Biochemist: What surface does this minibinder cover on its target, a type II toxin-antitoxin system RelE/ParE family toxin from Neolewinella?

The target sequence, possibly a single domain, is MPTFALNKMELPVTASVEVCWLEIDGSAPFVDFTARMEKSGKRSDLVKLSVLFEEIAHGRQLPRNALKELKGVPAEDDWREYELRKNQIRVYFFLIPPDNNIVVMGEFKKKDKEQRKNITKFREIKAAFKAAYLRGELEEE

The starting binder is MYSGSSGKNLPRSFKREFADWVRKFLAENPDVSDDELYNAIYSYASSHSDKFKSDEEFLAYVEYVFYSFSFFRLNR

Modelled complex:
């Protein structure tokens, strides 16, 4: 069974909404993604992405072309799923009500088949995390 | 499979102390460059080299810490 931990993003001190990235078995897919983007010359896209996360943390609405709610979440699951979009970058996160945003992974634009695989992986990770969360089995910090 | 390096084998207390140290360093040095931040993280990890089982684990964790703190500095 995977072990999970949440890490609070280092956002401005006045953040009103929580944004965390997920650790899975001692690895952080979102941090790894940002490192890959920096090393591959996508720094300007990362800058714009960081602005969008600051907006989320302040509880502001994002432009419709920047944030998409994913379809297909079962009606009994109140943890909404989102795709954050900037140029060719996609970041997948889910919301633990009321205001805890859990960032799982990012990708640089892929063909539709690859994106569907990544969304499936995102959903598998969310499901495993939710089971652990409801059992109280998270690693702190 | 998943190959990131958030220090799975490191003591949780050490990971917390490391992050707290970086937060204090950044609070005291708000204008440091990314290169200076990386060097500070590297130096801190080096002074605790007994916490790491290999050079590979050491370098991977230094990089992890650096990118986890530098992301929100990109627009500063």
């Amino acid at each position: 069974m995977p072990t999970f931990a949440l890490n609070k993003m280092e956002l401005p001190v006045t953040a009103s909404v929580e944004v965390c990235w997920l650790e899975i078995d001692g690895s952080a897919p979102f941090v790894d993604f940002t490192a890959r983007m920096e090393k591959s010359g996508k720094r300007s896209d990362l800058v714009k992405l960081s602005v969008l996360f600051e907006e989320i943390a302040h509880g502001r609405q994002l432009p419709r072309n920047a944030l998409k709610e994913l379809k297909g979440v079962p009606a009994e699951d109140d943890w909404r799923e989102y795709e954050l979009r900037k140029n060719q970058i996609r970041v997948y996160f889910f919301l633990i009500p009321p205001d805890n945003n859990i960032v799982v992974m990012g990708e640089f634009k892929k063909k539709d088949k690859e994106q569907r695989k990544n969304i499936t992986k995102f959903r598998e990770i969310k499901a495993a995390f939710k089971a652990a969360y409801l059992r109280g089995e998270l690693e702190e910090e | 499979m998943y190959s990131g390096s958030s220090g799975k084998n490191l003591p949780r207390s050490f990971k917390r102390e490391f992050a707290d140290w970086v937060r204090k360093f950044l609070a005291e040095n708000p204008d440091v460059s990314d290169d200076e931040l990386y060097n500070a993280i590297y130096s801190y990890a080096s002074s605790h080299s007994d916490k790491f089982k290999s050079d590979e684990e050491f370098l991977a964790y230094v990089e992890y810490v650096f990118y986890s703190f530098s992301f929100f500095r990109l627009n500063r």

Structural biologist: It covers a largely hydrophobic patch spanning two helices and neighbouring loops, bordered by charged residues. The binder's third helix lies across it, while its opening loop and first helix approach the target's loop around Gly26 and its acidic tail. All structures and outcomes here are computed rather than measured.

Biochemist: Take the starting binder as the reference. How does the mutation Lys15Arg change affinity?

Structural biologist: It is predicted to raise it greatly. In the binder's first helix, Lys15 only grazes target Glu23, whereas arginine rests against Gly26 and forms a salt bridge with Glu139. Its longer reach and broad charged tip probably suit the acidic tail. This variant becomes the reference.

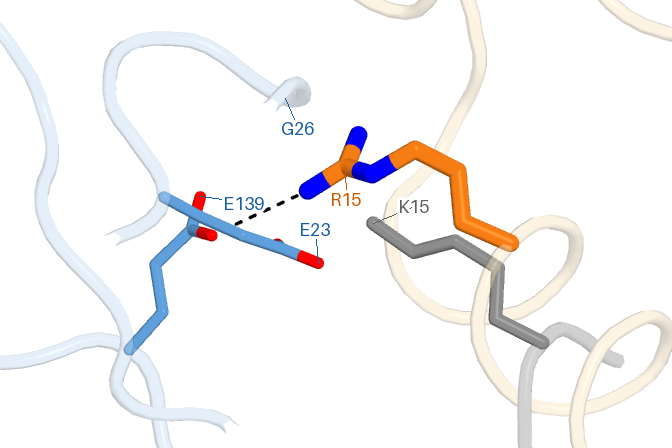
Lys15Arg near target Glu23, Gly26 and Glu139, with the old side chain gray, the new one orange and target residues blue. Each close-up shows one of several predicted models, with close polar atoms joined by dashes; a bond that most other predictions lack is treated as absent in the text.

Biochemist: How would you evaluate Gly7Asn together with Arg15Asn?

Structural biologist: Predicted affinity decreases sharply. In the opening loop, Asn7 adds hydrogen bonds to target Glu23 and Gly26, which glycine hardly reaches. But short, neutral Asn15 gives up the Glu139 salt bridge, plausibly the greater cost, though the pair cannot be separated. We keep the reference.

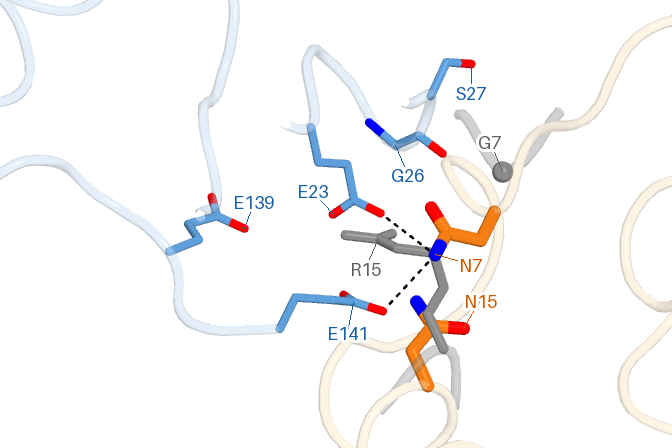
Gly7Asn and Arg15Asn with target Glu23, Gly26, Glu139 and Glu141.

Biochemist: Do Arg15Leu and Tyr64Ile make the association less stable?

Structural biologist: Yes, far less stable in the prediction, and the binder cannot be placed reliably. Leucine cannot replace the salt bridge, and isoleucine lacks the hydroxyl with which Tyr64, in the third helix, can bond to the backbone of target Ala28. Either loss could matter, and both mutations are dropped.

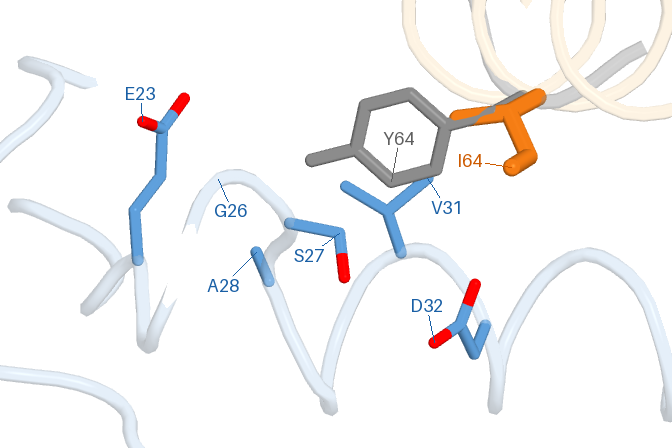
Tyr64Ile laid onto the earlier pose, near target Ser27, Ala28 and Val31.

Biochemist: What is the expected binding outcome of Phe72Trp?

Structural biologist: Probably diminished binding. Late in the third helix, Phe72 touches target Met9, Glu10 and Trp21. Tryptophan trades Trp21 for Leu11, Pro12, Phe53 and Glu54, and bonds to the Glu10 backbone. Binder Arg15 and Tyr64 lose some contacts, so the larger ring may disturb the overall fit. Phenylalanine stays.

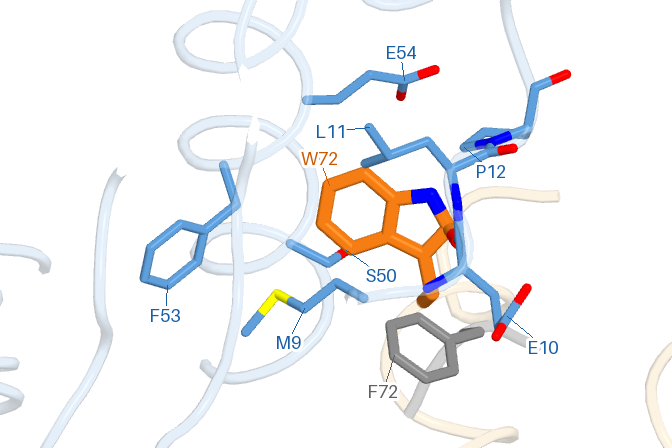
Phe72Trp among target Met9, Glu10, Leu11, Pro12, Phe53 and Glu54.

Biochemist: Is the variant with Gly7Lys and Glu63Asp a stronger binder than the reference?

Structural biologist: No, it is predicted to be weaker. Lys7 settles against target Gly26, while binder Arg15 loses its contact there. In the third helix, the shorter Asp63 preserves the salt bridge with target Lys39. These modest changes offer no clear explanation, and neither mutation is kept.

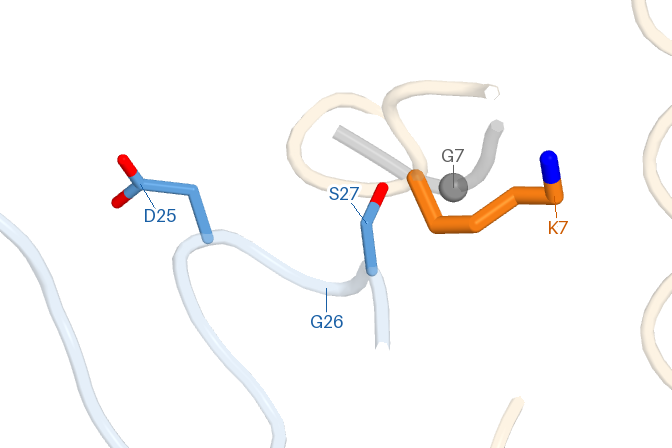
Gly7Lys beside target Asp25, Gly26 and Ser27.

Biochemist: How do Tyr2Arg and Phe71Pro change affinity?

Structural biologist: They probably lower it greatly. Position 2, in the opening loop, hardly meets the target either way. Phe71, in the third helix, nestles among target Phe30, Thr34, Leu49 and Ser50, and proline retains only Thr34. Vacating that pocket seems the likelier cause, and proline may also strain the helix. The reference stands.

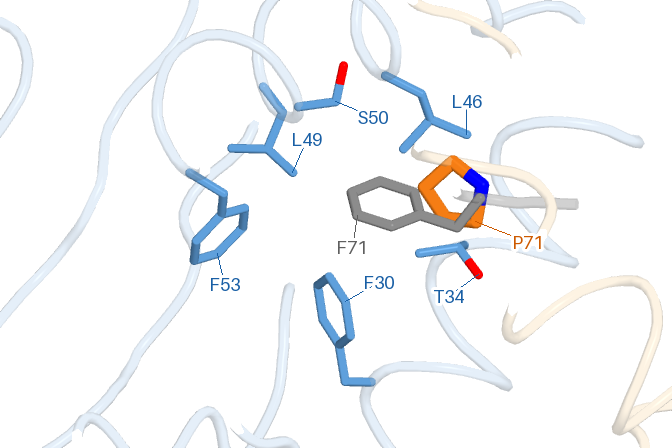
Phe71Pro with target Phe30, Thr34, Leu49 and Ser50.

Biochemist: What effect does Arg16Tyr have?

Structural biologist: Modelled affinity decreases sharply. Arg16, in the first helix, lies against target Glu141. Tyrosine keeps that contact, adds Glu140 and bonds to the Glu139 backbone, while binder Arg12 lets go of Glu140. I infer that positive charge matters more beside this acidic tail than extra contact. Arginine stays.

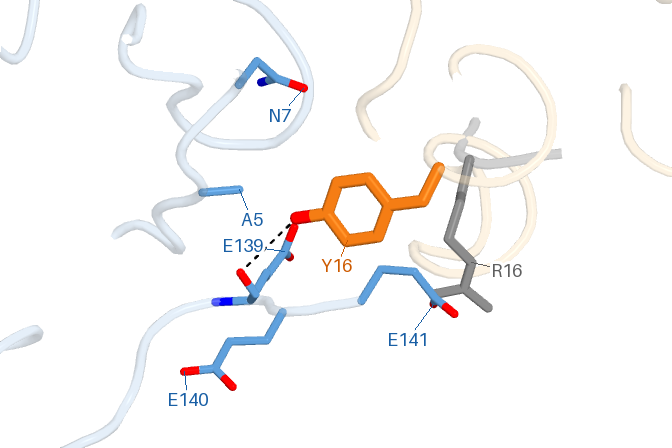
Arg16Tyr beside target Glu139, Glu140 and Glu141.

Biochemist: Do Tyr67Trp and Leu74Phe destabilize the association?

Structural biologist: Yes, it is predicted to be less stable. Both sit in the third helix. Tyr67 lies along target Ala35, Glu38 and Lys39; tryptophan leaves Lys39 and gains Thr34 and Leu46. Phe74 meets Arg43, Leu46 and Val47, as leucine does. The binder shifts, perhaps to accommodate the added bulk, and Arg12 and Arg15 lose contacts. Neither mutation is retained.

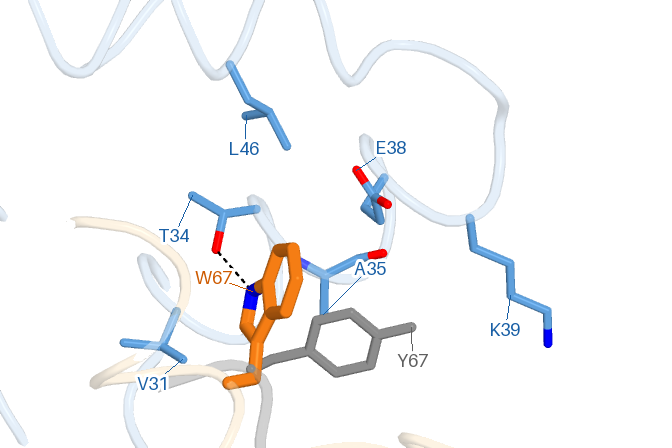
Tyr67Trp with target Thr34, Ala35, Glu38, Lys39 and Leu46.

Biochemist: What binding outcome is expected from Tyr67Phe with Leu74Tyr?

Structural biologist: Probably much diminished binding. Both keep their target neighbours, and Tyr74 adds a hydrogen bond to Glu38. Farther away, however, binder Arg15 loses its salt bridge with target Glu139. That may contribute, although the local contacts do not show why it happens. The reference is unchanged.

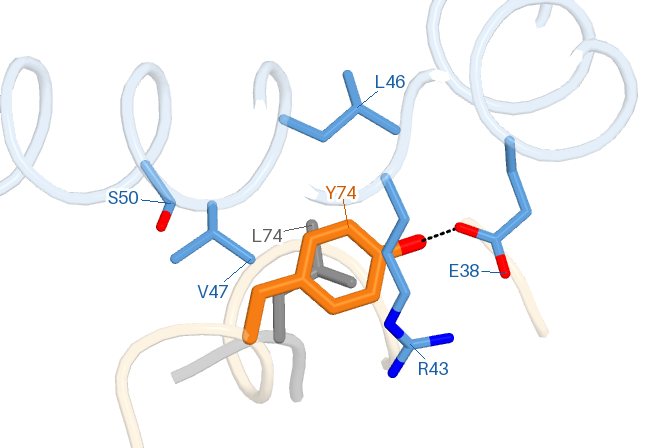
Leu74Tyr with target Glu38, Arg43, Leu46 and Val47.

Biochemist: Does combining Ser68Ala and Phe72Pro give a stronger binder?

Structural biologist: Yes, stronger by prediction. In the third helix, Ala68 keeps serine's contacts with target Trp21 and Val31, and its methyl group should suit those nonpolar neighbours. Pro72 holds Met9 and Glu10 and exchanges Trp21 for Leu11; a compact ring may fit well near the helix end. Neither earns the credit alone, and both enter the reference.

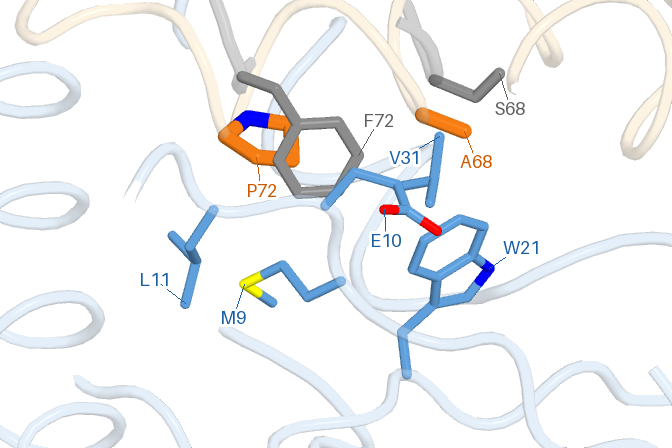
Ser68Ala and Phe72Pro with target Met9, Glu10, Leu11, Trp21 and Val31.

Biochemist: How do Phe71Met and Asn75Ala change affinity?

Structural biologist: They probably lower it. Methionine occupies the pocket but misses target Met9 and Leu46, which Phe71 now reaches. In the closing loop, Ala75 makes a backbone hydrogen bond to Ser50 but forfeits asparagine's Val51 contact and its bond to Glu54. Either loss could be responsible, and we keep the reference.

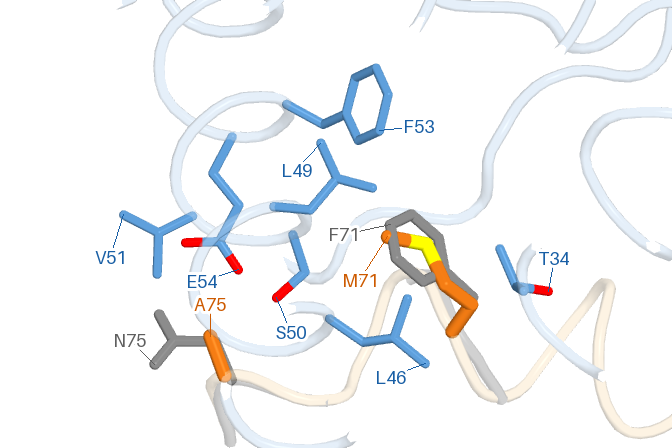
Phe71Met and Asn75Ala with target Leu46, Ser50, Val51, Phe53 and Glu54.

Biochemist: How would you assess Pro72Met with Asn75Asp?

Structural biologist: Computed affinity decreases greatly. Met72 retains target Met9 and Glu10 and swaps Leu11 for Trp21. Asp75 replaces the hydrogen bond to Glu54 with a negative charge close to that glutamate. Repulsion is a plausible cause, though methionine may share the blame. Both are discarded.

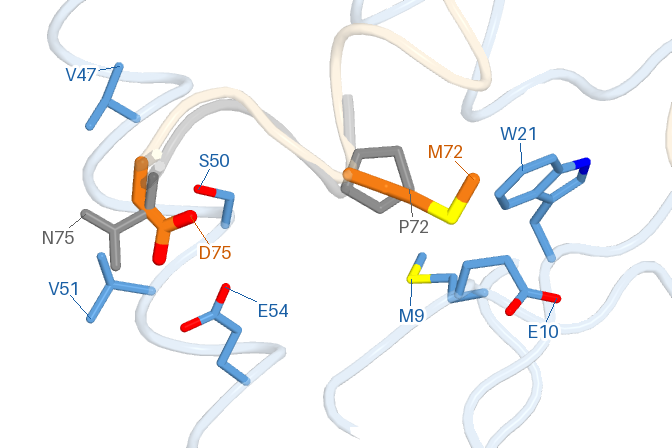
Pro72Met and Asn75Asp with target Met9, Glu10, Trp21 and Glu54.

Biochemist: Do Ser3Asn and Ser70Trp make the association less stable?

Structural biologist: No, it is predicted to become more stable. In the opening loop, Ser3 only brushes target Asp32, and asparagine finds no lasting partner. In the third helix, Ser70 has none either, but tryptophan reaches Glu38, Arg43 and Leu46. Covering the leucine and the nonpolar stems of those charged residues probably helps, though that mutation is not isolated. Both join the reference.

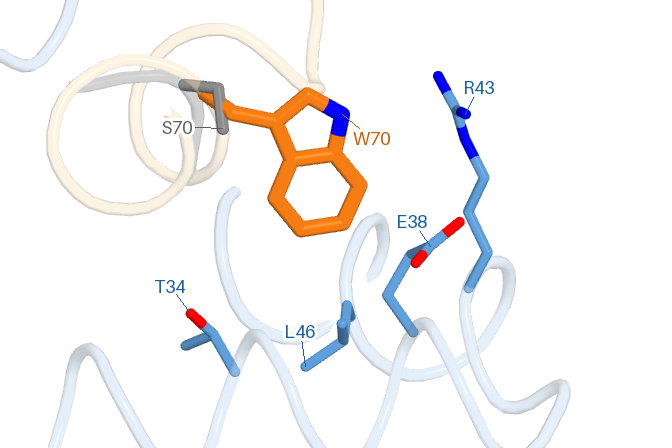
Ser70Trp with target Glu38, Arg43 and Leu46.

Biochemist: What is the expected outcome of Met1Asn with Phe71Leu?

Structural biologist: Probably greatly diminished binding. At the binder's tip, Met1 scarcely reaches target Ile125, and asparagine makes no consistent contact. Leu71 keeps Phe30, Leu46, Ser50 and Phe53 but loses Met9, Thr34 and Leu49. Hydrophobicity alone seems insufficient to replace the broad ring. The reference holds.

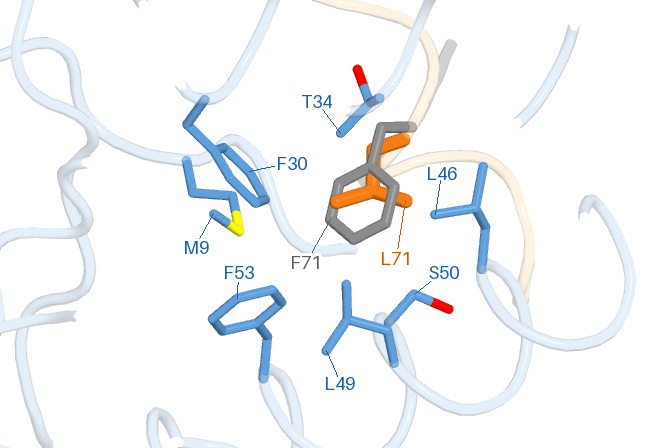
Phe71Leu among target Met9, Phe30, Thr34, Leu46, Leu49 and Phe53.

Biochemist: Is the Arg16Lys variant a stronger binder than the reference?

Structural biologist: No, the prediction is about equivalent. Lysine still lies against target Glu141, though without the hydrogen bond arginine now makes to its backbone. Alongside the tyrosine result, this suggests that the charge counts more than that bond. Arginine remains.

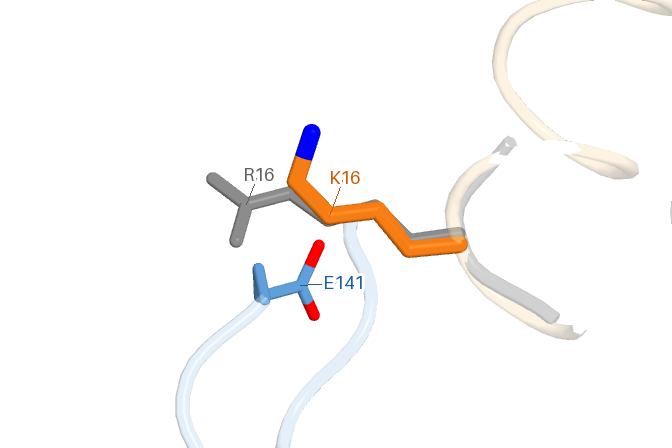
Arg16Lys beside target Glu141.

Biochemist: How do Tyr2Ile and Glu63Trp change affinity?

Structural biologist: They probably lower it. In this reference, Tyr2 touches target Ile24 and Pro29 and bonds to Asp32, whereas isoleucine merely skims Lys39. Trp63 gives up the Lys39 salt bridge without finding another partner. Both losses could contribute, so neither is singled out, and neither mutation is kept.

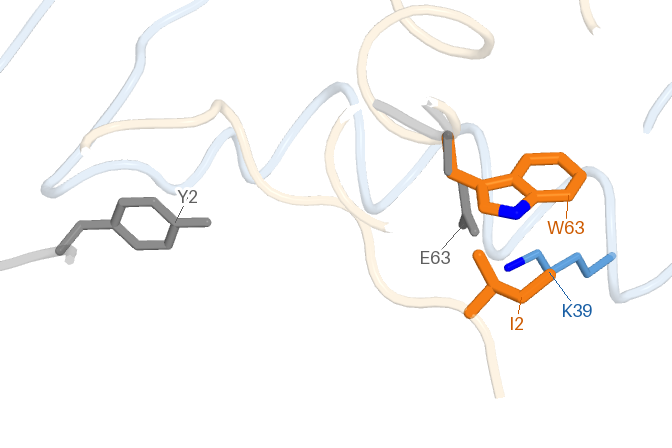
Tyr2Ile and Glu63Trp near target Lys39, with the old binder laid onto the new pose.

Biochemist: What is the effect of Tyr2Asn with Phe71Glu?

Structural biologist: Predicted affinity decreases sharply, and no dependable arrangement of the complex emerges. Asparagine removes the ring lying against target Ile24 and Pro29, while glutamate would bring a charge into the largely hydrophobic pocket around Phe30 and Leu49. Burying that charge is probably costly. The reference stays.

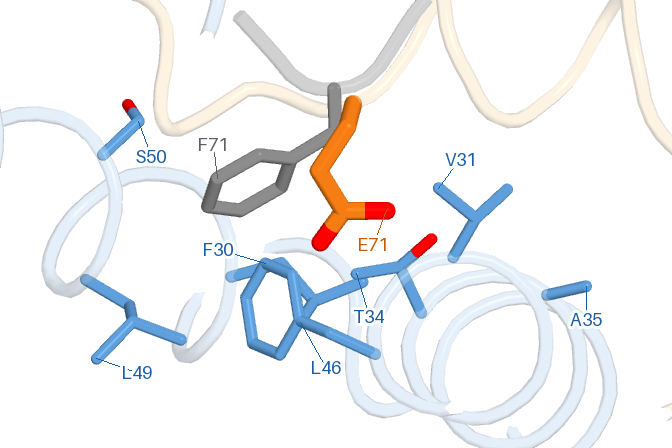
Phe71Glu laid onto the earlier pose, among target Phe30, Thr34, Leu46 and Leu49.

Biochemist: Do Arg15Leu and Tyr64Ala make the association less stable?

Structural biologist: Yes, less stable in the model. Leu15 loses target Gly26 and the Glu139 salt bridge. Tyr64 covers Ser27, Ala28 and Val31 and bonds to the Ala28 backbone, whereas alanine only just reaches Val31. The drop probably reflects these lost contacts, in unknown shares. Neither mutation is carried forward.

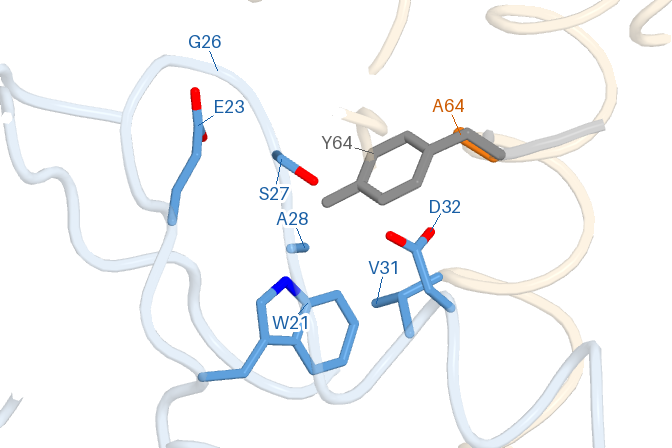
Tyr64Ala near target Ser27, Ala28 and Val31.

Biochemist: Which design is best overall?

Structural biologist: The one carrying Ser3Asn, Lys15Arg, Ser68Ala, Ser70Trp and Phe72Pro. Its interface is modelled with confidence, and it is predicted to bind far better than the starting binder.

Its sequence is MYNGSSGKNLPRSFRREFADWVRKFLAENPDVSDDELYNAIYSYASSHSDKFKSDEEFLAYVEYVFYAFWFPRLNR

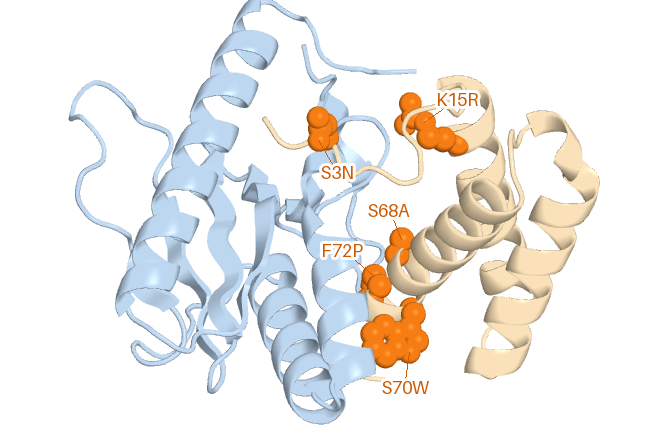
The final complex, with the target pale blue, the binder pale orange and side chains that differ from the start as orange spheres.

Biochemist: What does this target want from a binder?

Structural biologist: The predictions favor a hydrophobic third helix with complementary charges around it. At its centre, binder Phe71 fills the pocket lined by target Phe30, Leu46, Leu49 and Phe53. Tyr64, Tyr67 and Leu74 cover the adjoining surface, and Trp70 extends that coverage. Small nonpolar residues appear to suit positions 68 and 72, although they are only assessed as a pair.

The clearest single-mutation evidence concerns the target's acidic tail, which favors arginine at binder position 15 and a positive charge, arginine or lysine, at 16. Elsewhere, the favored design pairs binder Glu63 with target Lys39, Asp34 with Arg43 and Arg23 with Glu10, while Tyr2 bonds to Asp32 and neutral Asn75 to Glu54.

The predictions argue against neutral residues at 15 or 16 and tryptophan at 72. Less certainly, because the mutations come in pairs, they also disfavor replacing the rings at 64 or 71, putting an aromatic at 74, and placing a negative charge at 75 beside target Glu54.